Nanobody variants against a PadR domain protein

The target is the transcription regulator PadR N-terminal domain-containing protein from Desulfosarcina.

Target sequence: MNRNSVGPAMSQKIFSMNLEVETVSLYLLCCAVADTGAAITRTTLQDKWNGSRASLERELRRLEEKNILCRDDAEAEGYPVYQMVGEKRWR

Starting nanobody, numbered sequentially like the target: QVQLQESGGGLVQAGGSLRLSCAASGTISNIIAMGWYRQAPGKEREFVAAIVNGVFTYYADSVKGRFTISRDNAKNTVYLQMNSLKPEDTAVYYCAVWQLLGDGSGLRVYWGQGTQVTVSS

Structure prediction before any mutation:
């Protein structure tokens, strides 16, 4: 199953939500990680995030608050896996 | 390190056109996106346009149909063609570059120093 509903590799809406550049940057990183087939986790993101762990956690929270990312609690026994949410559900 | 050189700003009458350029130099492999933000006096910086993977373009609603972003991959230069300019387009325009380093160093964001665009009525 391909991702026909996305079209481009990422959602254009990310740029229209008045988000800080750091928040946009984490979204772009999440898209890049997902495009390789890797799970989106703190570990896979931290390896590629050039900021502090605290900044990564802050930006993850911002994306969750907008419902751009969500956690998969069924797999999150201490280490959540994030899923990218379709743009029509972003708030 | 990536160094950014912006050019093309200036003073123009409403209805006019300008073309901004931002050339990236230095260690420039794996630039995954380039774009433009702007900041008017007393306002927060806002998104203008971006080009991702050299081909996918995105625009703020306020500039759609008037601005066109493009990239010369050989020169690692991004352009913003601004047509039908309005006084509300007056701002300092900043180039932004996203570089994903493949050795695990992570995503880097670089900013230009900005170029002034002034649109008189």
């Amino acid at each position: 199953m391909n991702r026909n509903s996305v079209g481009p590799a990422m959602s254009q809406k990310i740029f229209s939500m008045n988000l800080e550049v750091e928040t946009v940057s984490l979204y772009l990183l999440c898209c890049a990680v997902a495009d390789t087939g890797a799970a989106i986790t703190r570990t896979t993101l931290q390896d590629k995030w050039n900021g502090s762990r605290a900044s990564l956690e802050r930006e993850l929270r911002r994306l969750e608050e907008k419902n751009i990312l969500c956690r998969d609690d069924a797999e999150a026994e201490g280490y959540p896996v994030y899923q990218m949410v379709g743009e029509k559900r972003w708030r | 390190q990536v160094q950014l050189q912006e050019s093309g700003g200036g003073l123009v009458q409403a209805g006019g056109s300008l073309r901004l350029s931002c050339a990236a130099s230095g260690t420039i492999s794996n630039i995954i996106a380039m774009g433009w933000y702007r900041q008017a006096p007393g306002k927060e910086r806002e998104f203008v346009a971006a080009i991702v993977n050299g081909v996918f373009t995105y625009y703020a609603d306020s500039v759609k149909g008037r601005f066109t972003i493009s990239r010369d991959n050989a020169k690692n230069t991004v352009y913003l063609q601004m047509n039908s300019l309005k006084p509300e387009d007056t701002a300092v325009y900043y180039c932004a570059v996203w570089q994903l380093l493949g050795d695990g160093s992570g995503l880097r964001v670089y900013w230009g120093q900005g170029t002034q665009v002034t649109v008189s009525s």

All structures and effects of sequence changes described here are computed predictions, not measurements.

As far as predicted binding goes, W98T/L100I/S105Y is detrimental. Neither the starting design nor this triple CDR3 variant settles into a reliable pose, so there are no contacts to explain the loss. The starting design remains the template, the best sequence so far and the basis of the next variant.

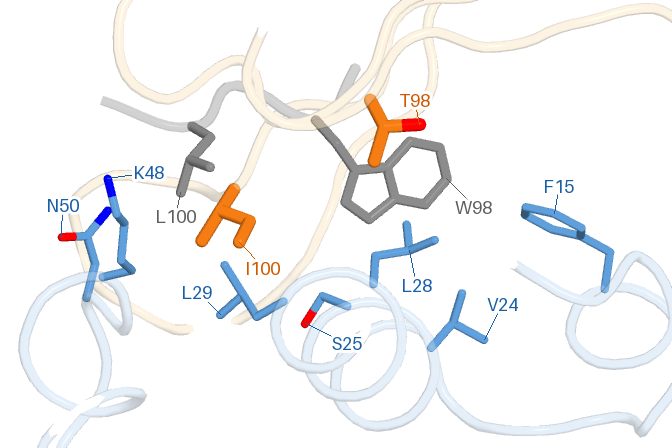
W98T and L100I near target F15, S25, L28 and L29, with old side chains gray, new ones orange and target residues blue. The close-ups each come from a single predicted structure, whose polar contacts are dashed; only those that persist from model to model count as bonds in the text.

The S105P variant is predicted to bind about as well as the template. The CDR3 proline rests against target A32, V33 and T36, where the serine had no dependable placement. These contacts bring no clear advantage, and the swap is not kept.

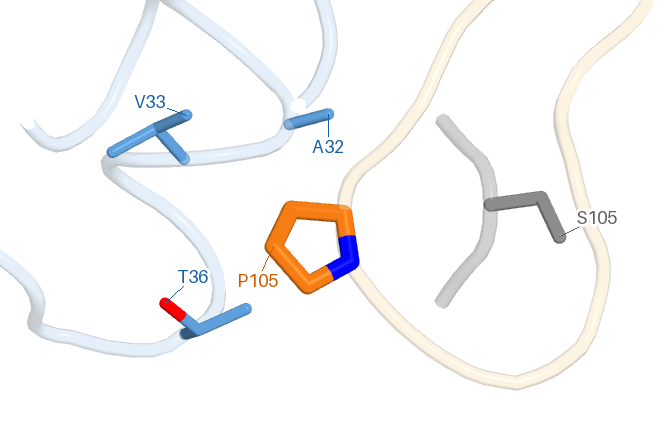
S105P beside target A32, V33 and T36, with the old binder laid onto the new pose.

For the binder carrying W98Q, modelled association is disfavored relative to the template. A large CDR3 aromatic gives way to a flexible polar side chain, but the pose is uncertain with either, so no lost contact can be identified. W98 stays.

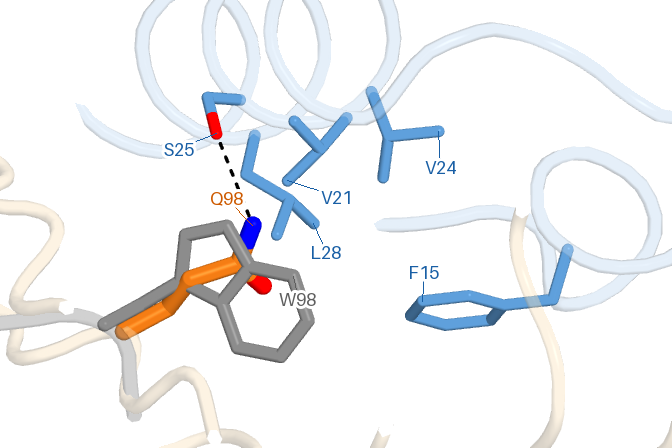
W98Q with target F15, V21, V24, S25 and L28.

The Y58E/L107A/V109R variant shows poorer predicted binding. It puts an acid in CDR2 and replaces two CDR3 hydrophobes, one with a smaller residue and one with a charged one. There is still no trustworthy pose to interpret, and the template stands.

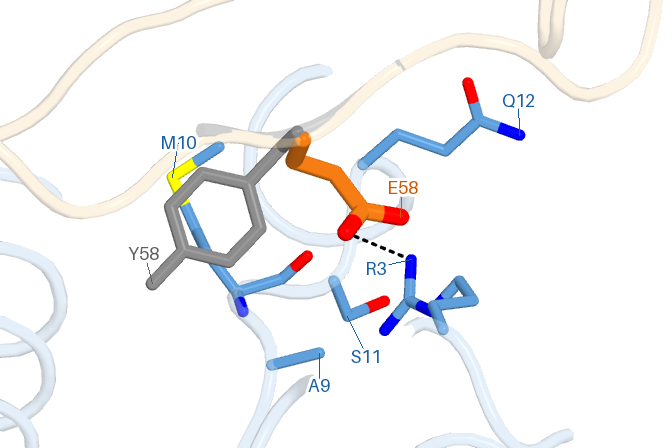
Y58E near target M10, S11 and Q12, with the old binder laid onto the new pose.

If Y58E alone is engineered into the binder, the target is expected to find it a far tighter partner. A defined pose emerges, with E58 lying against target Q12, F15 and S16 and hydrogen bonding to S16. A carboxylate is a good acceptor for a serine hydroxyl, which may help fix the orientation. The previous loss therefore seems to come from L107A, V109R or both. Y58E becomes the template.

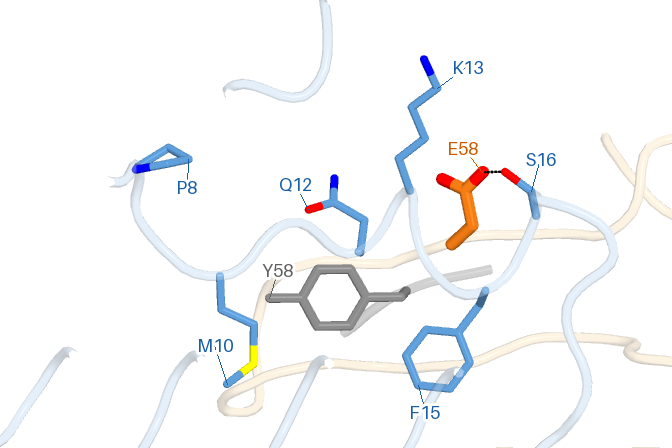
Y58E with target Q12, F15 and S16.

In terms of predicted binding, E58S/G106E is a large step backward. The pose is no longer defined. Serine may be too short to reproduce the bond from E58 to target S16, while the new CDR3 glutamate adds bulk and charge where glycine only grazed target K48. Either could be responsible, and neither is kept.

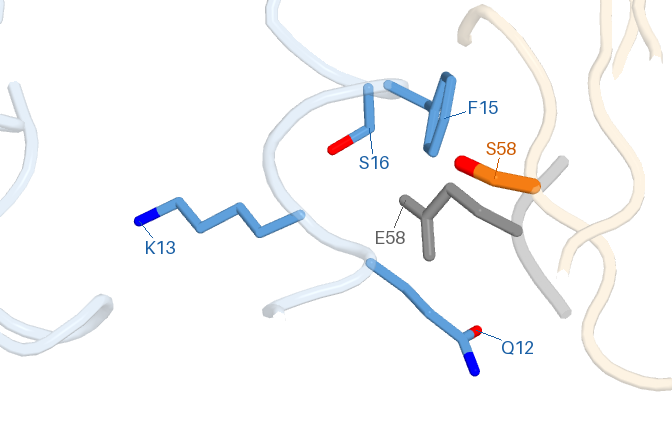
E58S with target Q12, K13, F15 and S16.

For modelled binding, W98Y/L107D is strongly detrimental. In the template, W98 lies against target F15, S25 and L28 and hydrogen bonds to S25, which L107 also touches. Tyrosine cannot copy the shape of the indole, and aspartate puts a charge into a packing position. Both are plausible reasons why the variant has no stable placement, and it is dropped.

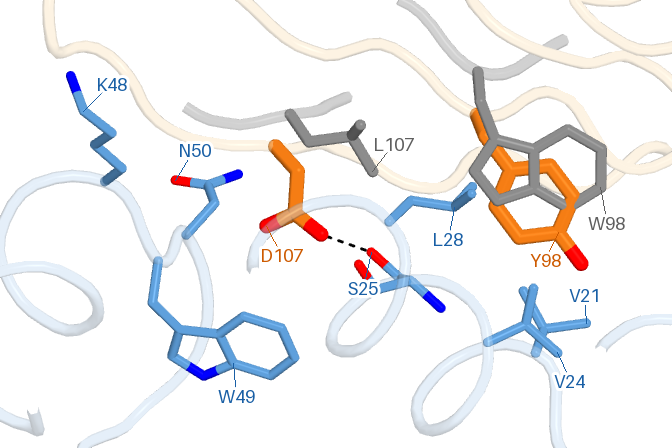
W98Y and L107D with target S25, L28, K48 and N50.

The E58F/R108Q variant is predicted to bind much worse. Phenylalanine cannot hydrogen bond to target S16, and glutamine replaces the CDR3 arginine that rested on target N50. The pose becomes unreliable, as it was with an aromatic at 58 originally, though R108Q may contribute. The template is unchanged.

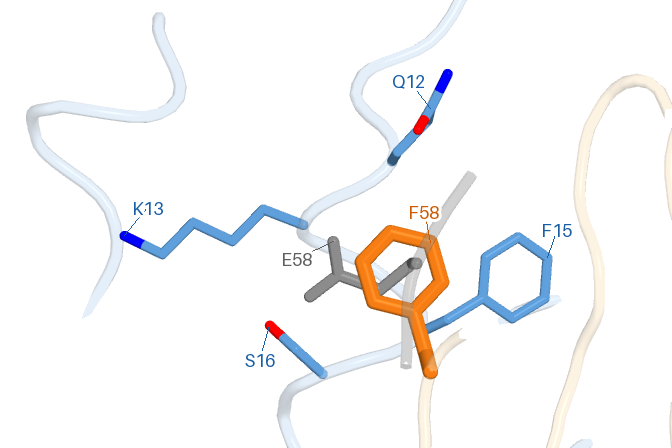
E58F with target Q12, K13, F15 and S16.

With A50F/G106E, computed association is heavily disfavored. A50 in CDR2 already meets target F15, so a phenyl ring may have no room there. However, G106E, next to target K48, also appeared in an earlier variant that lost its pose, as this one does. The cause is unresolved, and both swaps are discarded.

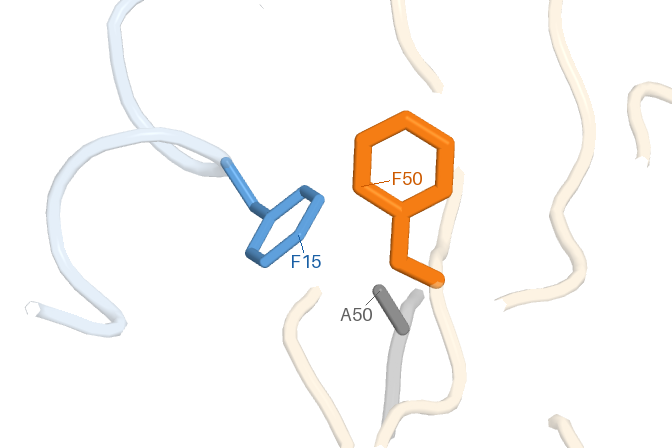
A50F beside target F15.

The I32L/G104Y variant shows better predicted binding. In CDR1, I32 brushed target M10 and L28, whereas leucine brushes only L28. In CDR3, G104 lightly touched target K48, and tyrosine makes no consistent contact. The contacts do not explain the gain, but the pair enters the template.

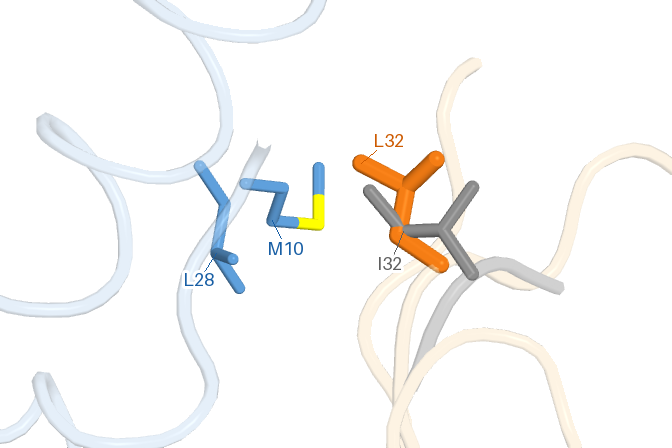
I32L with target M10 and L28.

With S105G, the target is expected to find the binder a tighter partner. Serine made only a glancing contact with target K48, and glycine has no persistent contact at all. The benefit may be indirect, since glycine allows backbone angles that could help CDR3 settle. S105G is carried forward.

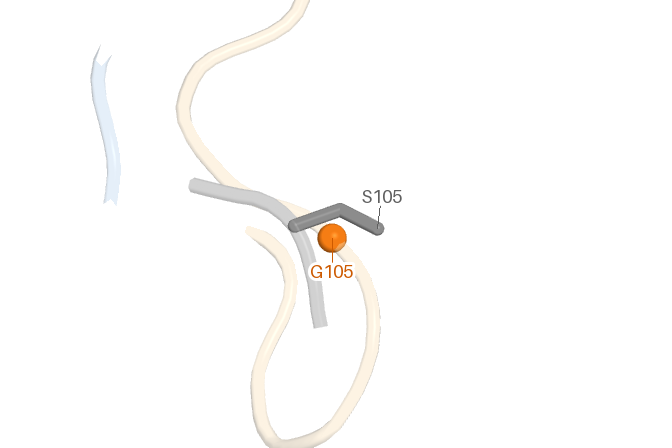
S105G, with no target residue close enough to be drawn.

In predicted binding, V109Y is a major step back from the template. Valine in CDR3 just reached target S25. Tyrosine contacts target E22, S25, W49 and N50, with a backbone hydrogen bond to N50, but the pose shifts. Binder R45 gains a salt bridge to target E20, and W98 and L107 pick up target V24 and L28, respectively. Meanwhile binder A33 leaves target F15, V52 leaves Q12, and E58 loses its bond to S16. The ring seems to win new contacts at the expense of the CDR2 anchor, so V109 stays.

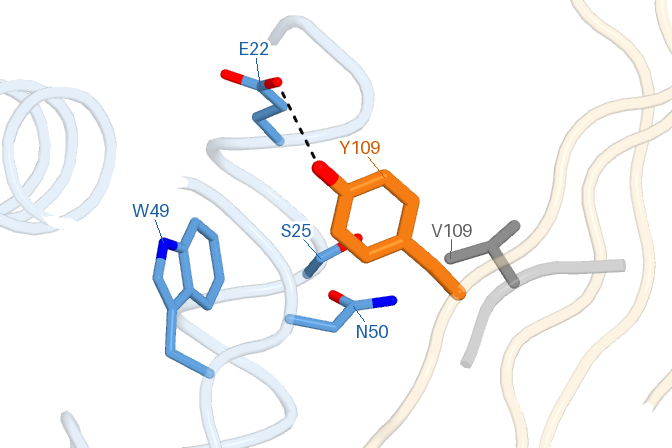
V109Y with target E22, S25, W49 and N50.

As far as computed binding goes, L107Y is very detrimental. L107 packs against target S25 and L29, and its backbone hydrogen bonds to target N50 and to the backbone of K48. With tyrosine, no dependable pose remains. The larger ring probably cannot fit while the main chain stays in register, and leucine is retained.

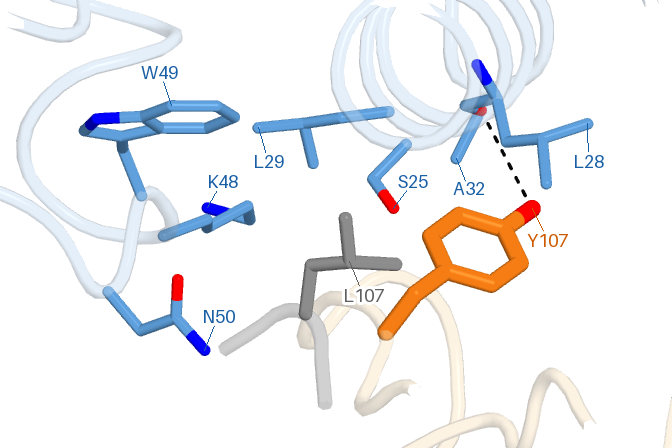
L107Y with target S25, L29, K48 and N50.

The G106W variant is predicted to bind far worse. Glycine only skimmed target K48 and N50, whereas tryptophan leans on K48 and hydrogen bonds to the backbone of target D47. However, neighboring L107 loses its backbone bond to N50. The bulky indole may distort the loop, and it is not adopted.

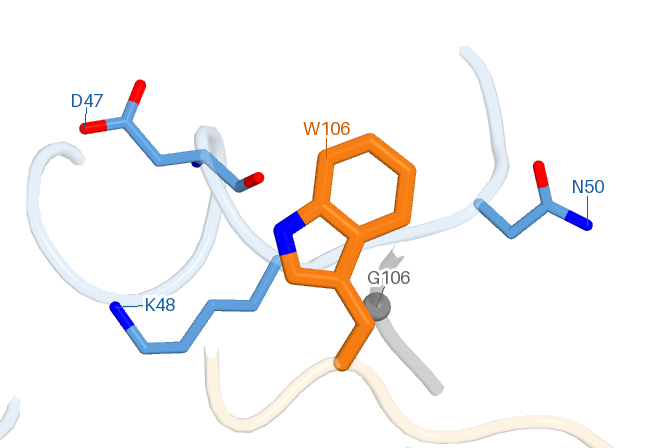
G106W with target D47, K48 and N50.

For the binder carrying V52T/Y104G/G106T, modelled association is favored over the template. T52 in CDR2 keeps the valine's packing on target M10 and F15, and hydrogen bonds to Q12, as suits a similar shape bearing a hydroxyl. T106 sits against target K48, W49 and N50, while position 104, glycine again, still has no lasting contact. Binder F47 gains target S16, and A33 loses target F15. L107 again gives up its bond to N50, so that loss alone is unlikely to explain G106W. No single swap can be credited, and all three enter the template.

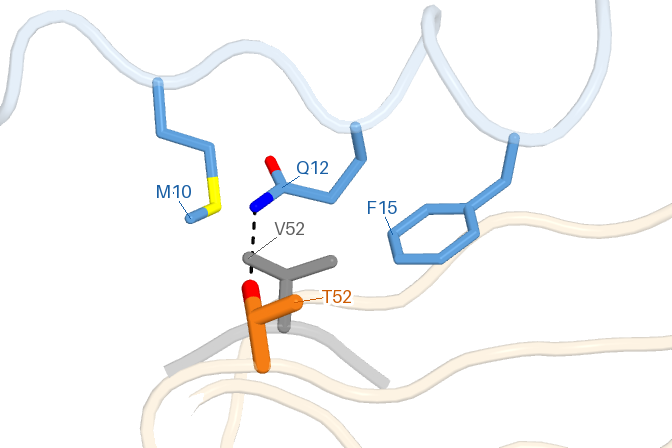
V52T with target M10, Q12 and F15.

The E58V variant shows much poorer predicted binding. Glutamate packed against target Q12 and S16 and hydrogen bonded to S16. Valine is short and nonpolar, and with it the pose becomes uncertain. As a lone swap, this supports the inference that glutamate's reach and polar tip matter. E58 stays.

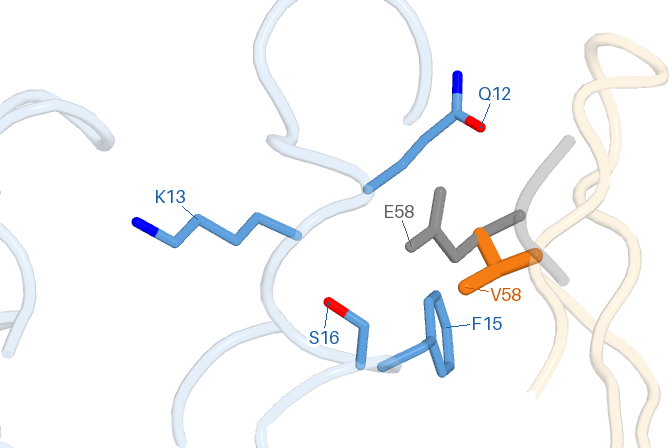
E58V with target Q12, K13, F15 and S16.

If G105A is introduced, the target is expected to find the binder a far looser partner. In this template G105 only brushes target D47 and K48, yet adding a methyl group leaves no reliable pose. Such light contacts do not account for this. The loop may now depend on glycine's freedom, although it accommodated serine in earlier sequences. The swap is rejected.

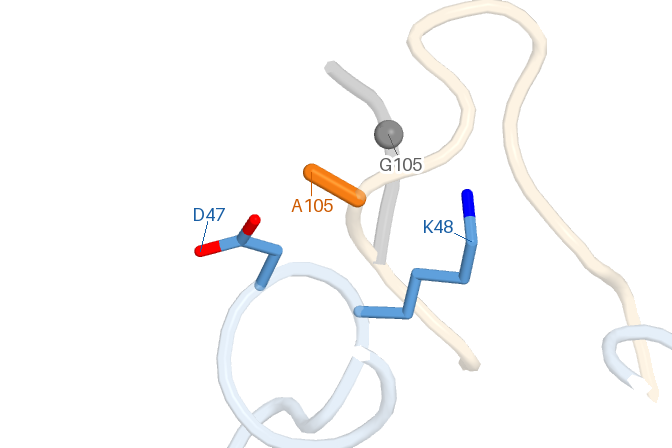
G105A with target D47 and K48.

The best design overall carries I32L/V52T/Y58E/S105G/G106T. It has a confidently modelled interface and is predicted to bind far better than the start.

Final sequence: QVQLQESGGGLVQAGGSLRLSCAASGTISNILAMGWYRQAPGKEREFVAAITNGVFTEYADSVKGRFTISRDNAKNTVYLQMNSLKPEDTAVYYCAVWQLLGDGGTLRVYWGQGTQVTVSS

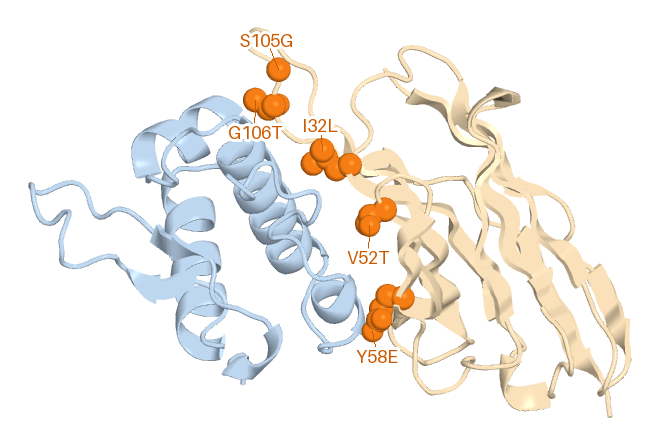
The whole final complex, with the target pale blue, the binder pale orange and side chains that differ from the start as orange spheres.

The predictions favor a binder that covers the target's hydrophobic helical surface and makes polar contacts around it. In CDR2, the best supported choice is glutamate at 58, bonding to target S16. Alongside it go a small A50 against target F15, and T52 and F56 at target Q12, though threonine was never tested alone. W98 supplies a broad aromatic face for target F15 and L28 and a hydrogen bond to S25. L32 meets target L28 and A32, and L100 meets L29 and K48, while V109 and framework Y37 and W111 cover target V21.

Near target K48 to N50, the models prefer glycine at 105, a compact residue such as threonine at 106, and leucine at 107 with its backbone paired to K48. They disfavor replacing E58 or W98, adding even a methyl at 105 in the final loop, and placing large aromatics at 106, 107 or 109, even where a ring gains contacts of its own.